Side-chain swaps in a minibinder against a Qipengyuania acetyltransferase

The target, a GCN5-related N-acetyltransferase from Qipengyuania (possibly just one domain): MSRENLVDQWFALTRERMPGLAEQRDWPVRMDHCFMRILLDNALGAKWNDEIPAPAYRNVPPEVIERAIALGEAAISGDEDLAELNRNSLGWRGKG

The starting binder, 74 residues long: PSSEELYRYVERIARAKSREEKRRIANEAIARGINPDDVEDVIFLLGAGPPRGFRADPVAMEVVAEVVAEVARQ

Co-folded model of the target and the binder:
Amino acid sequence: MSRENLVDQWFALTRERMPGLAEQRDWPVRMDHCFMRILLDNALGAKWNDEIPAPAYRNVPPEVIERAIALGEAAISGDEDLAELNRNSLGWRGKG
Amino acid sequence: PSSEELYRYVERIARAKSREEKRRIANEAIARGINPDDVEDVIFLLGAGPPRGFRADPVAMEVVAEVVAEVARQ
């Protein structure tokens, strides 16, 4: 799958699907950039910008995008706990 | 503050012509109750433009990172 297709899939996931479910799922975040932060950080195990140059959508390698998408899909299915993923992200950033 | 208000501030920062004006707008957003981490995250994840970020804005990135660091030290 091309990088462009992965970025399209990533945006559909983080900007449309996950925000659309957030109220129903009572997730701790509601906004697209929050989902992007959470998923990228967990895909990298660190604050993503310590690993990847900004802006993220232009510079994240395809294999990292694939992992981030898989995490978001798992959060939607319930196989991952989005609240835990958010705590991980905030913890790596000294905020959690 | 709503996501619409956050993105309006990010757009204003992007359109400002000078470092000083970008800083003023960032500080205005913070004074209005917008979380400075949210401003930084939008700019660094998407650039200083609309969805899918049209262009990187390195001046906005620098200014907002400075403002965030200043707030964290207060």

The site combined a greasy surface, made of the target's Phe11, Met36, Trp48 and Ala54 to Tyr57, with its polar Arg15, Asp32, His33 and Arg37. The binder met it mainly through helix 3 and the following loop. All structures and binding changes here were computed, and none was confirmed by measurement. Each design was made from and compared with the best so far, called the template, and swaps always refer to binder residues.

Carrying glutamine in place of Tyr7, valine in place of Leu46, tryptophan in place of Ala56 and leucine in place of Met61, the first design fell sharply in predicted affinity. No reliable pose emerged. Tyr7 had hydrogen-bonded to the target's Asp32, and Leu46 had rested on its Phe11 and Met36, which shorter valine may have struggled to reach.

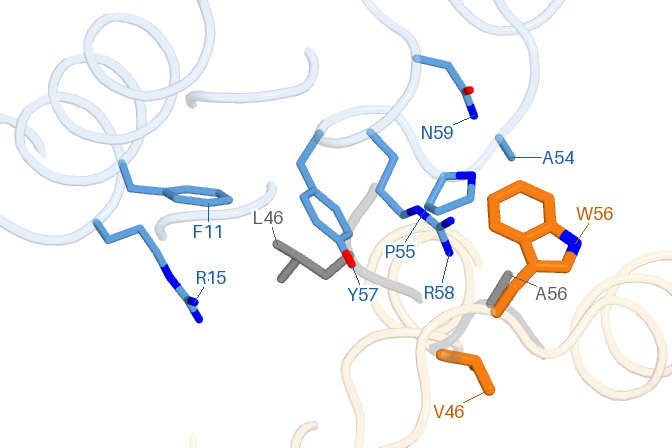
Val46 and Trp56, overlaid on the template's pose near the target's Phe11 and Pro55, with old side chains gray, new ones orange and target residues blue. Only one of the repeated predictions is pictured each time, with dashes for its possible hydrogen bonds; the text follows the consensus of the predictions, so the two can differ.

The design with tyrosine in place of Asp37, tryptophan in place of Asp41, isoleucine in place of Leu45 and leucine in place of Arg52 performed far worse in prediction. Its placement was uncertain, but uncharged replacements could not have kept the salt bridges to the target's Lys95, Arg37 and Asp8.

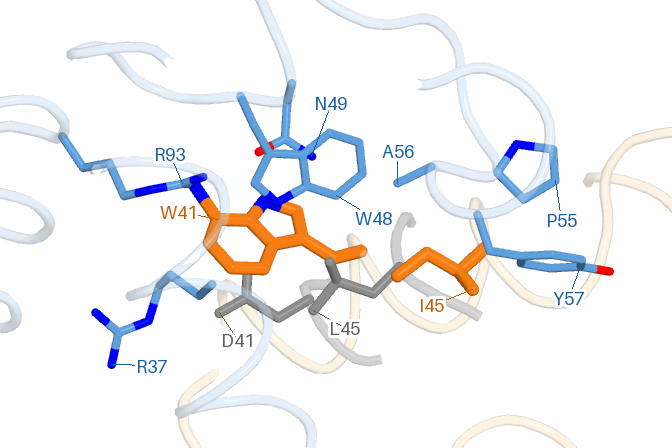
Ile45 and Trp41 with the target's Arg37, Trp48 and Arg93.

With histidine in place of Tyr7, tyrosine in place of Phe44, arginine in place of Gly47 and glutamine in place of Arg52, the modelled binder held much less firmly. It found no convincing pose. Phe44 had lain against the target's Trp48 and Ala54, where an added hydroxyl may have fitted poorly.

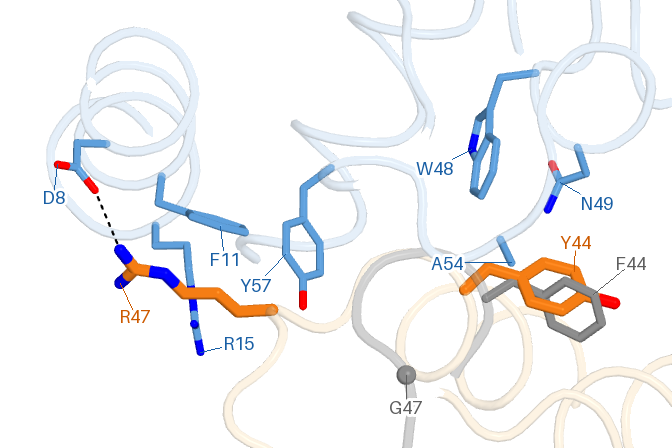
Tyr44 and Arg47 with the target's Arg15, Trp48 and Ala54.

When the binder took proline in place of Tyr7, histidine in place of Leu46 and glutamine in place of Gly53, predicted binding went down. His46 still touched the target's Phe11 and Met36, but Pro7 traded its Asp32 for Met31. Binder Leu45 also lost its backbone hydrogen bonds to the target's Ala56 and Tyr57, a plausible cost.

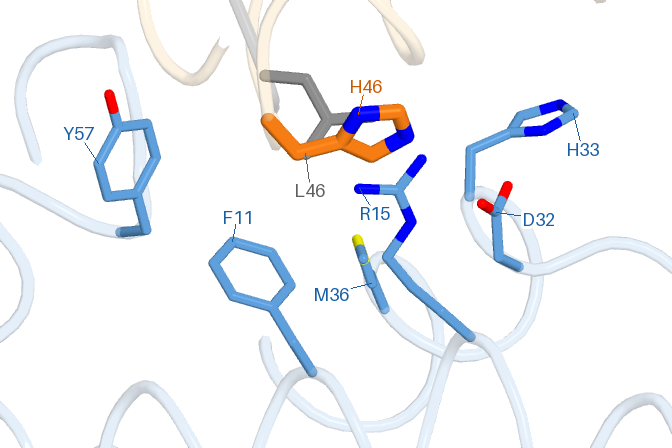
His46 with the target's Phe11, Met36 and Tyr57.

Next came arginine in place of Tyr7, lysine in place of Leu45 and isoleucine in place of Phe54, and computed binding worsened greatly. The pose was unresolved. Leu45 had nestled among the target's His33, Met36 and Trp48, probably a poor home for a charge.

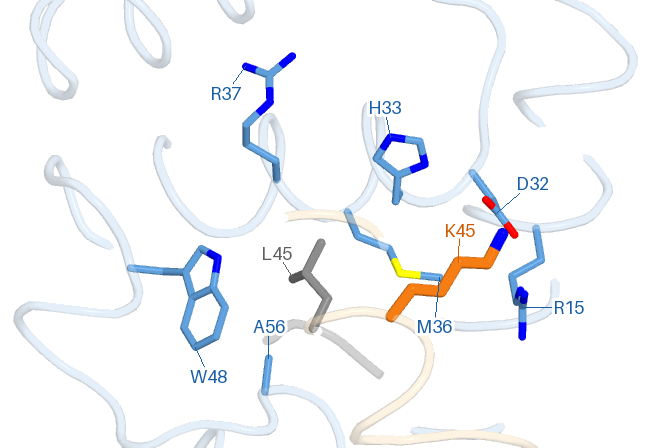
Lys45, overlaid on the template's pose near the target's His33, Met36 and Trp48.

Glutamate in place of Asp37, arginine in place of Asp38, tyrosine in place of Phe44 and glycine in place of Arg52 pushed expected binding far downward. No dependable pose resulted. Asp38 had hydrogen-bonded to the target's His33, and reversing its charge near the target's Arg37 was one possible cause.

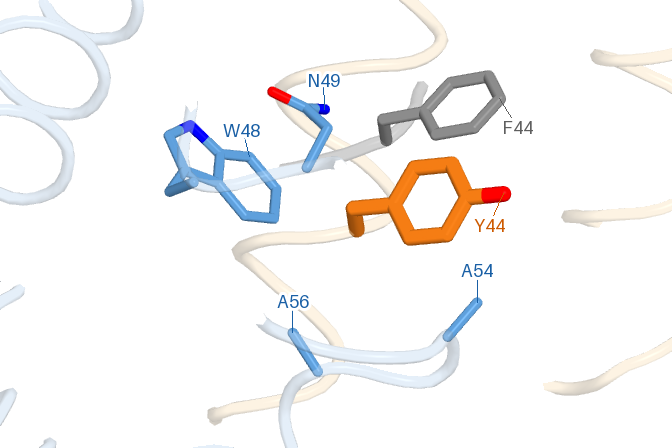
Tyr44 with the target's Trp48, Asn49 and Ala54.

Given phenylalanine in place of Leu6, tryptophan in place of Tyr7 and glutamate in place of Asp38, the binder's predicted affinity fell steeply. All three swaps added bulk near the target's Met31 to His33, though without a trustworthy pose, crowding remained a guess.

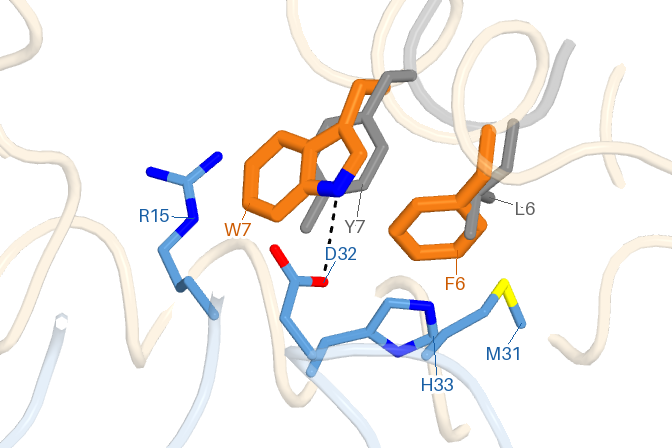
Trp7 and Phe6 with the target's Met31, Asp32 and His33.

The design with glycine in place of Ser3, isoleucine in place of Asp41, alanine in place of Phe54 and isoleucine in place of Ala56 did far worse than the template in the calculation. It could not be placed reliably, and it lacked the acid that had paired with the target's Arg37.

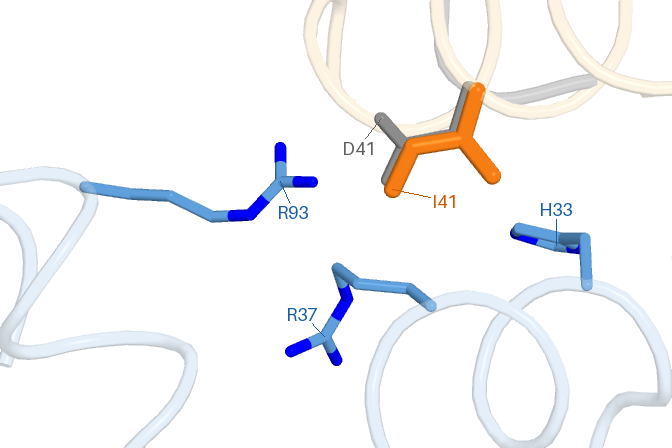
Ile41, overlaid on the template's pose near the target's His33, Arg37 and Arg93.

With arginine in place of Ser3, methionine in place of Phe44, asparagine in place of Arg52 and proline in place of Ala56, the modelled binder held more firmly. Ser3 had only grazed the target, whereas Arg3 formed a salt bridge with its Asp32, despite the like charge of its Arg15 nearby. Flexible Met44 kept the old contacts, and Pro56 added the target's Arg58 to its Pro55 contact. Asn52 gave up the bridge to the target's Asp8, so that bridge looked dispensable. No swap could be credited alone, and all four entered the template.

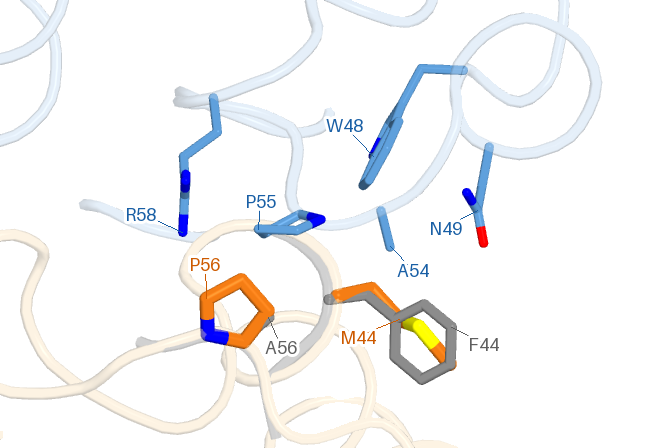
Met44 and Pro56 with the target's Trp48, Ala54, Pro55 and Arg58.

When that template received lysine in place of Pro1, leucine in place of Ser2, serine in place of Leu45 and phenylalanine in place of Pro56, predicted binding dropped a long way. No clear pose formed. Small, polar serine seemed ill suited to replace leucine's packing against the target's Met36 and Trp48.

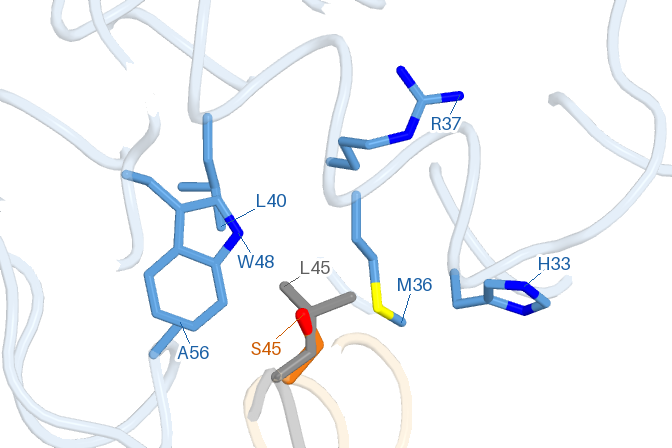
Ser45 with the target's His33, Met36 and Trp48.

Then came glutamine in place of Arg3, isoleucine in place of Met44 and tyrosine in place of Leu45, and computed binding worsened severely. The pose was again doubtful. Glutamine could not form a salt bridge with the target's Asp32, and both nonpolar side chains against its Trp48 had changed shape.

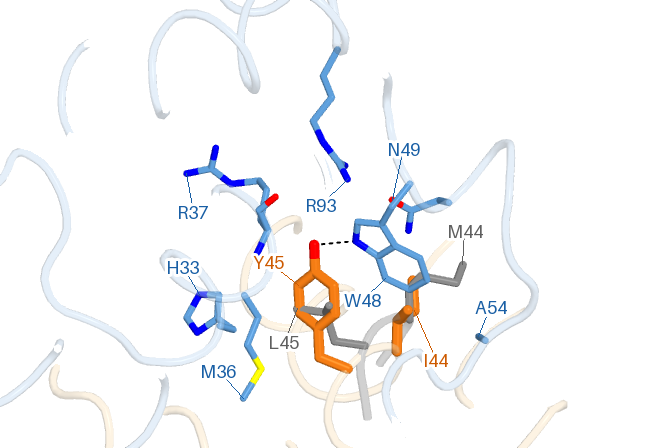
Tyr45 and Ile44 with the target's Met36, Trp48 and Ala54.

Arginine in place of Pro1, glycine in place of Leu45 and valine in place of Pro51 pushed expected binding downward. Gly45 only brushed the target's Pro55 and Ala56, without leucine's packing or backbone hydrogen bonds, and Val51 lost proline's hold on its Phe11 and Tyr57. The binder shifted, and new contacts with the target's His33, Arg37 and Arg93 apparently did not compensate.

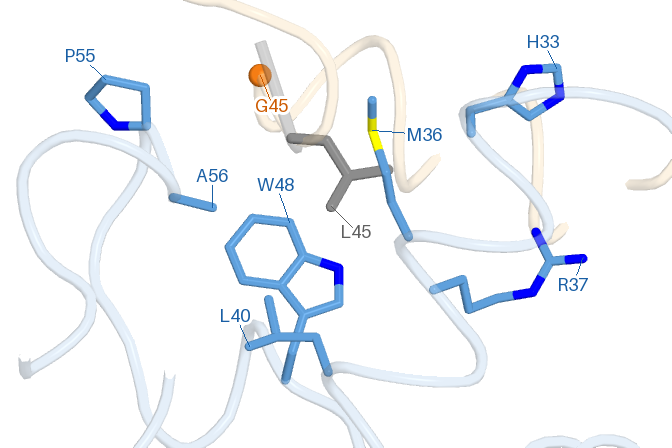
Gly45 with the target's Met36, Trp48, Pro55 and Ala56.

Carrying phenylalanine in place of Met44, glutamine in place of Leu46 and lysine in place of Ala65, the binder lost much of its predicted affinity. Phe44 kept methionine's contacts, and Lys65 made no steady ones. Gln46 hydrogen-bonded to the target's Arg15 but left its Phe11, perhaps a poor trade of nonpolar packing. Binder Asp41 also lost a bridge to the target's Arg93.

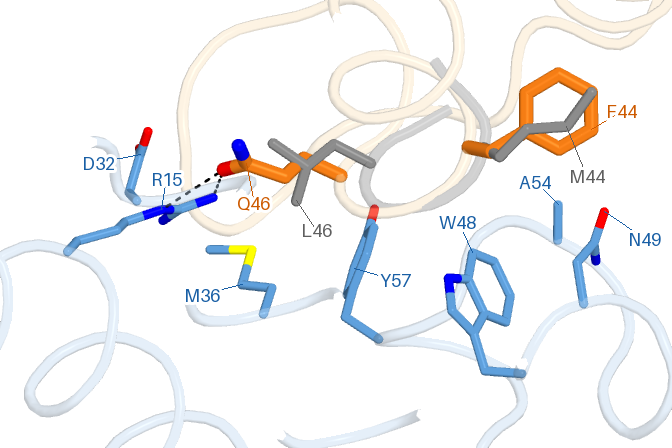
Phe44 and Gln46 with the target's Arg15, Met36 and Trp48.

The design with tryptophan in place of Tyr7, valine in place of Gly47 and arginine in place of Pro56 fared far worse in prediction. It had no credible pose. Pro56 had leaned on the target's Pro55 and Arg58, so an arginine there may have been repelled.

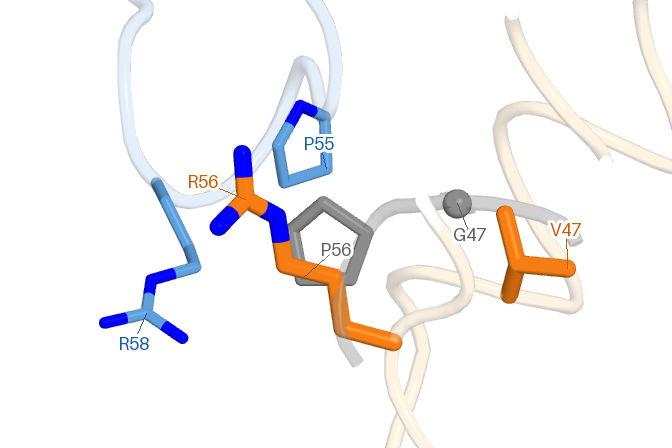
Arg56 and Val47 with the target's Pro55 and Arg58.

With asparagine in place of Pro1, glutamine in place of Met44 and phenylalanine in place of Leu46, the modelled grip was much weaker. Gln44 gained a hydrogen bond to the target's Asn49 but left its Ala54, as did binder Met61. Phe46 kept leucine's partners and added the target's Arg15, yet neighboring Leu45 lost its backbone bond to the target's Ala56, suggesting a poorer seat.

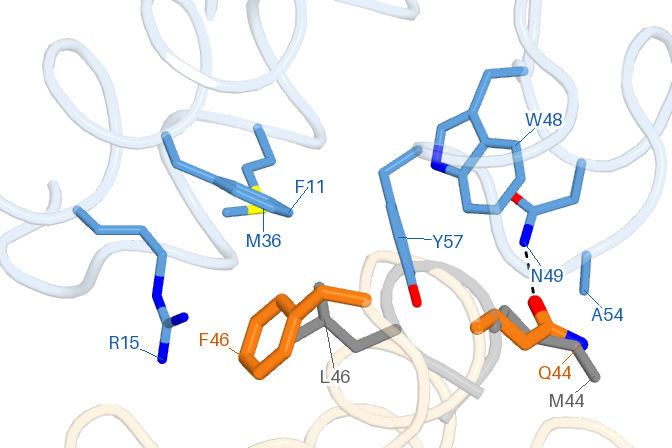
Gln44 and Phe46 with the target's Phe11, Trp48, Asn49 and Ala54.

When the binder took glycine in place of Ala48, proline in place of Arg55 and isoleucine in place of Met61, predicted binding went up. Arg55 had sat near the target's Arg58, so proline may have relieved repulsion. Neither it nor Gly48 touched the target steadily, and Ile61 kept methionine's packing on the target's Ala54 and Pro55. Binder Leu46 moved from the target's Met36 to its Tyr57, and binder Pro50 settled on its Phe11, hinting at a reshaped loop. All three swaps joined the template.

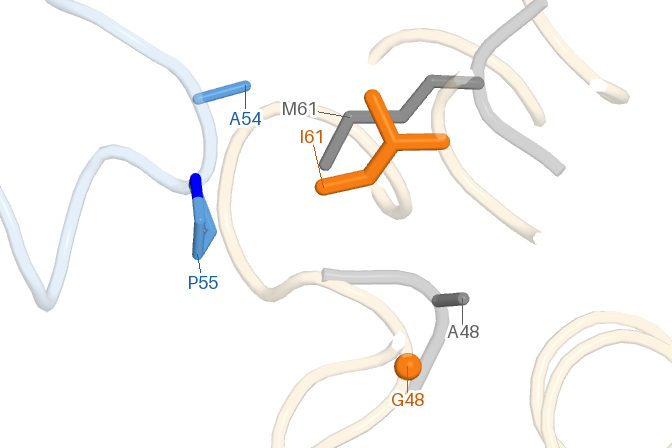
Ile61 and Gly48 with the target's Ala54 and Pro55.

With lysine in place of Arg3, arginine in place of Tyr7, glutamate in place of Asp41 and tyrosine in place of Leu46, computed binding worsened. Lys3 and Arg7 both lost the target's Asp32, and Arg7 sat near its positive Arg15. Glu41 switched its salt bridge from the target's Arg37 to Arg93, and Tyr46 hydrogen-bonded to its Arg15 and Asp32. Those gains seemingly did not cover the losses, which included binder Leu45's backbone bond to the target's Tyr57.

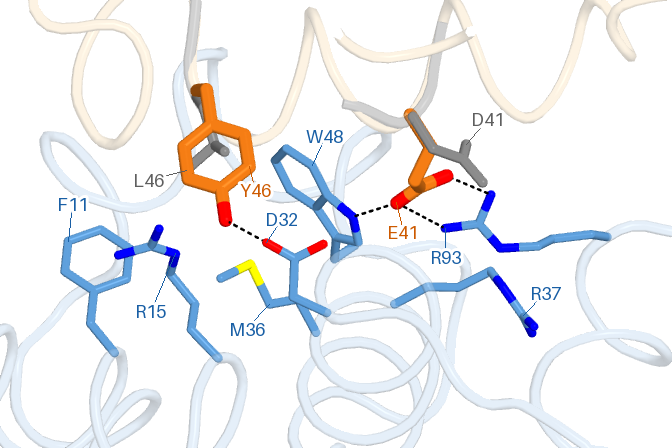
Tyr46 and Glu41 with the target's Arg15, Asp32, Arg37 and Arg93.

The best design carried Arg3, Met44, Gly48, Asn52, Pro55, Pro56 and Ile61, and was predicted to bind far better than the start, with a confidently modelled interface: PSREELYRYVERIARAKSREEKRRIANEAIARGINPDDVEDVIMLLGGGPPNGFPPDPVAIEVVAEVVAEVARQ

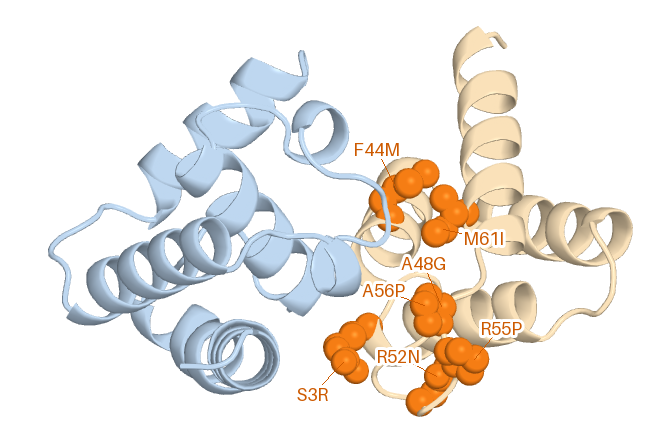
The whole final complex, with the target pale blue, the binder pale orange and side chains changed from the start as orange spheres.

Since swaps always came in groups, advice on single positions is inference. The predictions favored a nonpolar center: Leu45 against the target's His33, Met36 and Trp48, Met44 on its Trp48, and backbone hydrogen bonds from that pair to its Ala56 and Tyr57. Beside these, binder Leu46 and Pro50 covered the target's Phe11 and Tyr57, while Pro56 and Ile61 covered its Pro55. Around the rim, they favored Arg3 and Tyr7 facing the target's Asp32, and aspartates at 37, 38 and 41 facing its Lys95, His33 and Arg37.

They disfavored every design that replaced Tyr7, Asp41, Leu45 or Leu46. Positive charge near the target's Arg58 also looked worth avoiding, as did polar swaps that gained a hydrogen bond at the expense of central packing.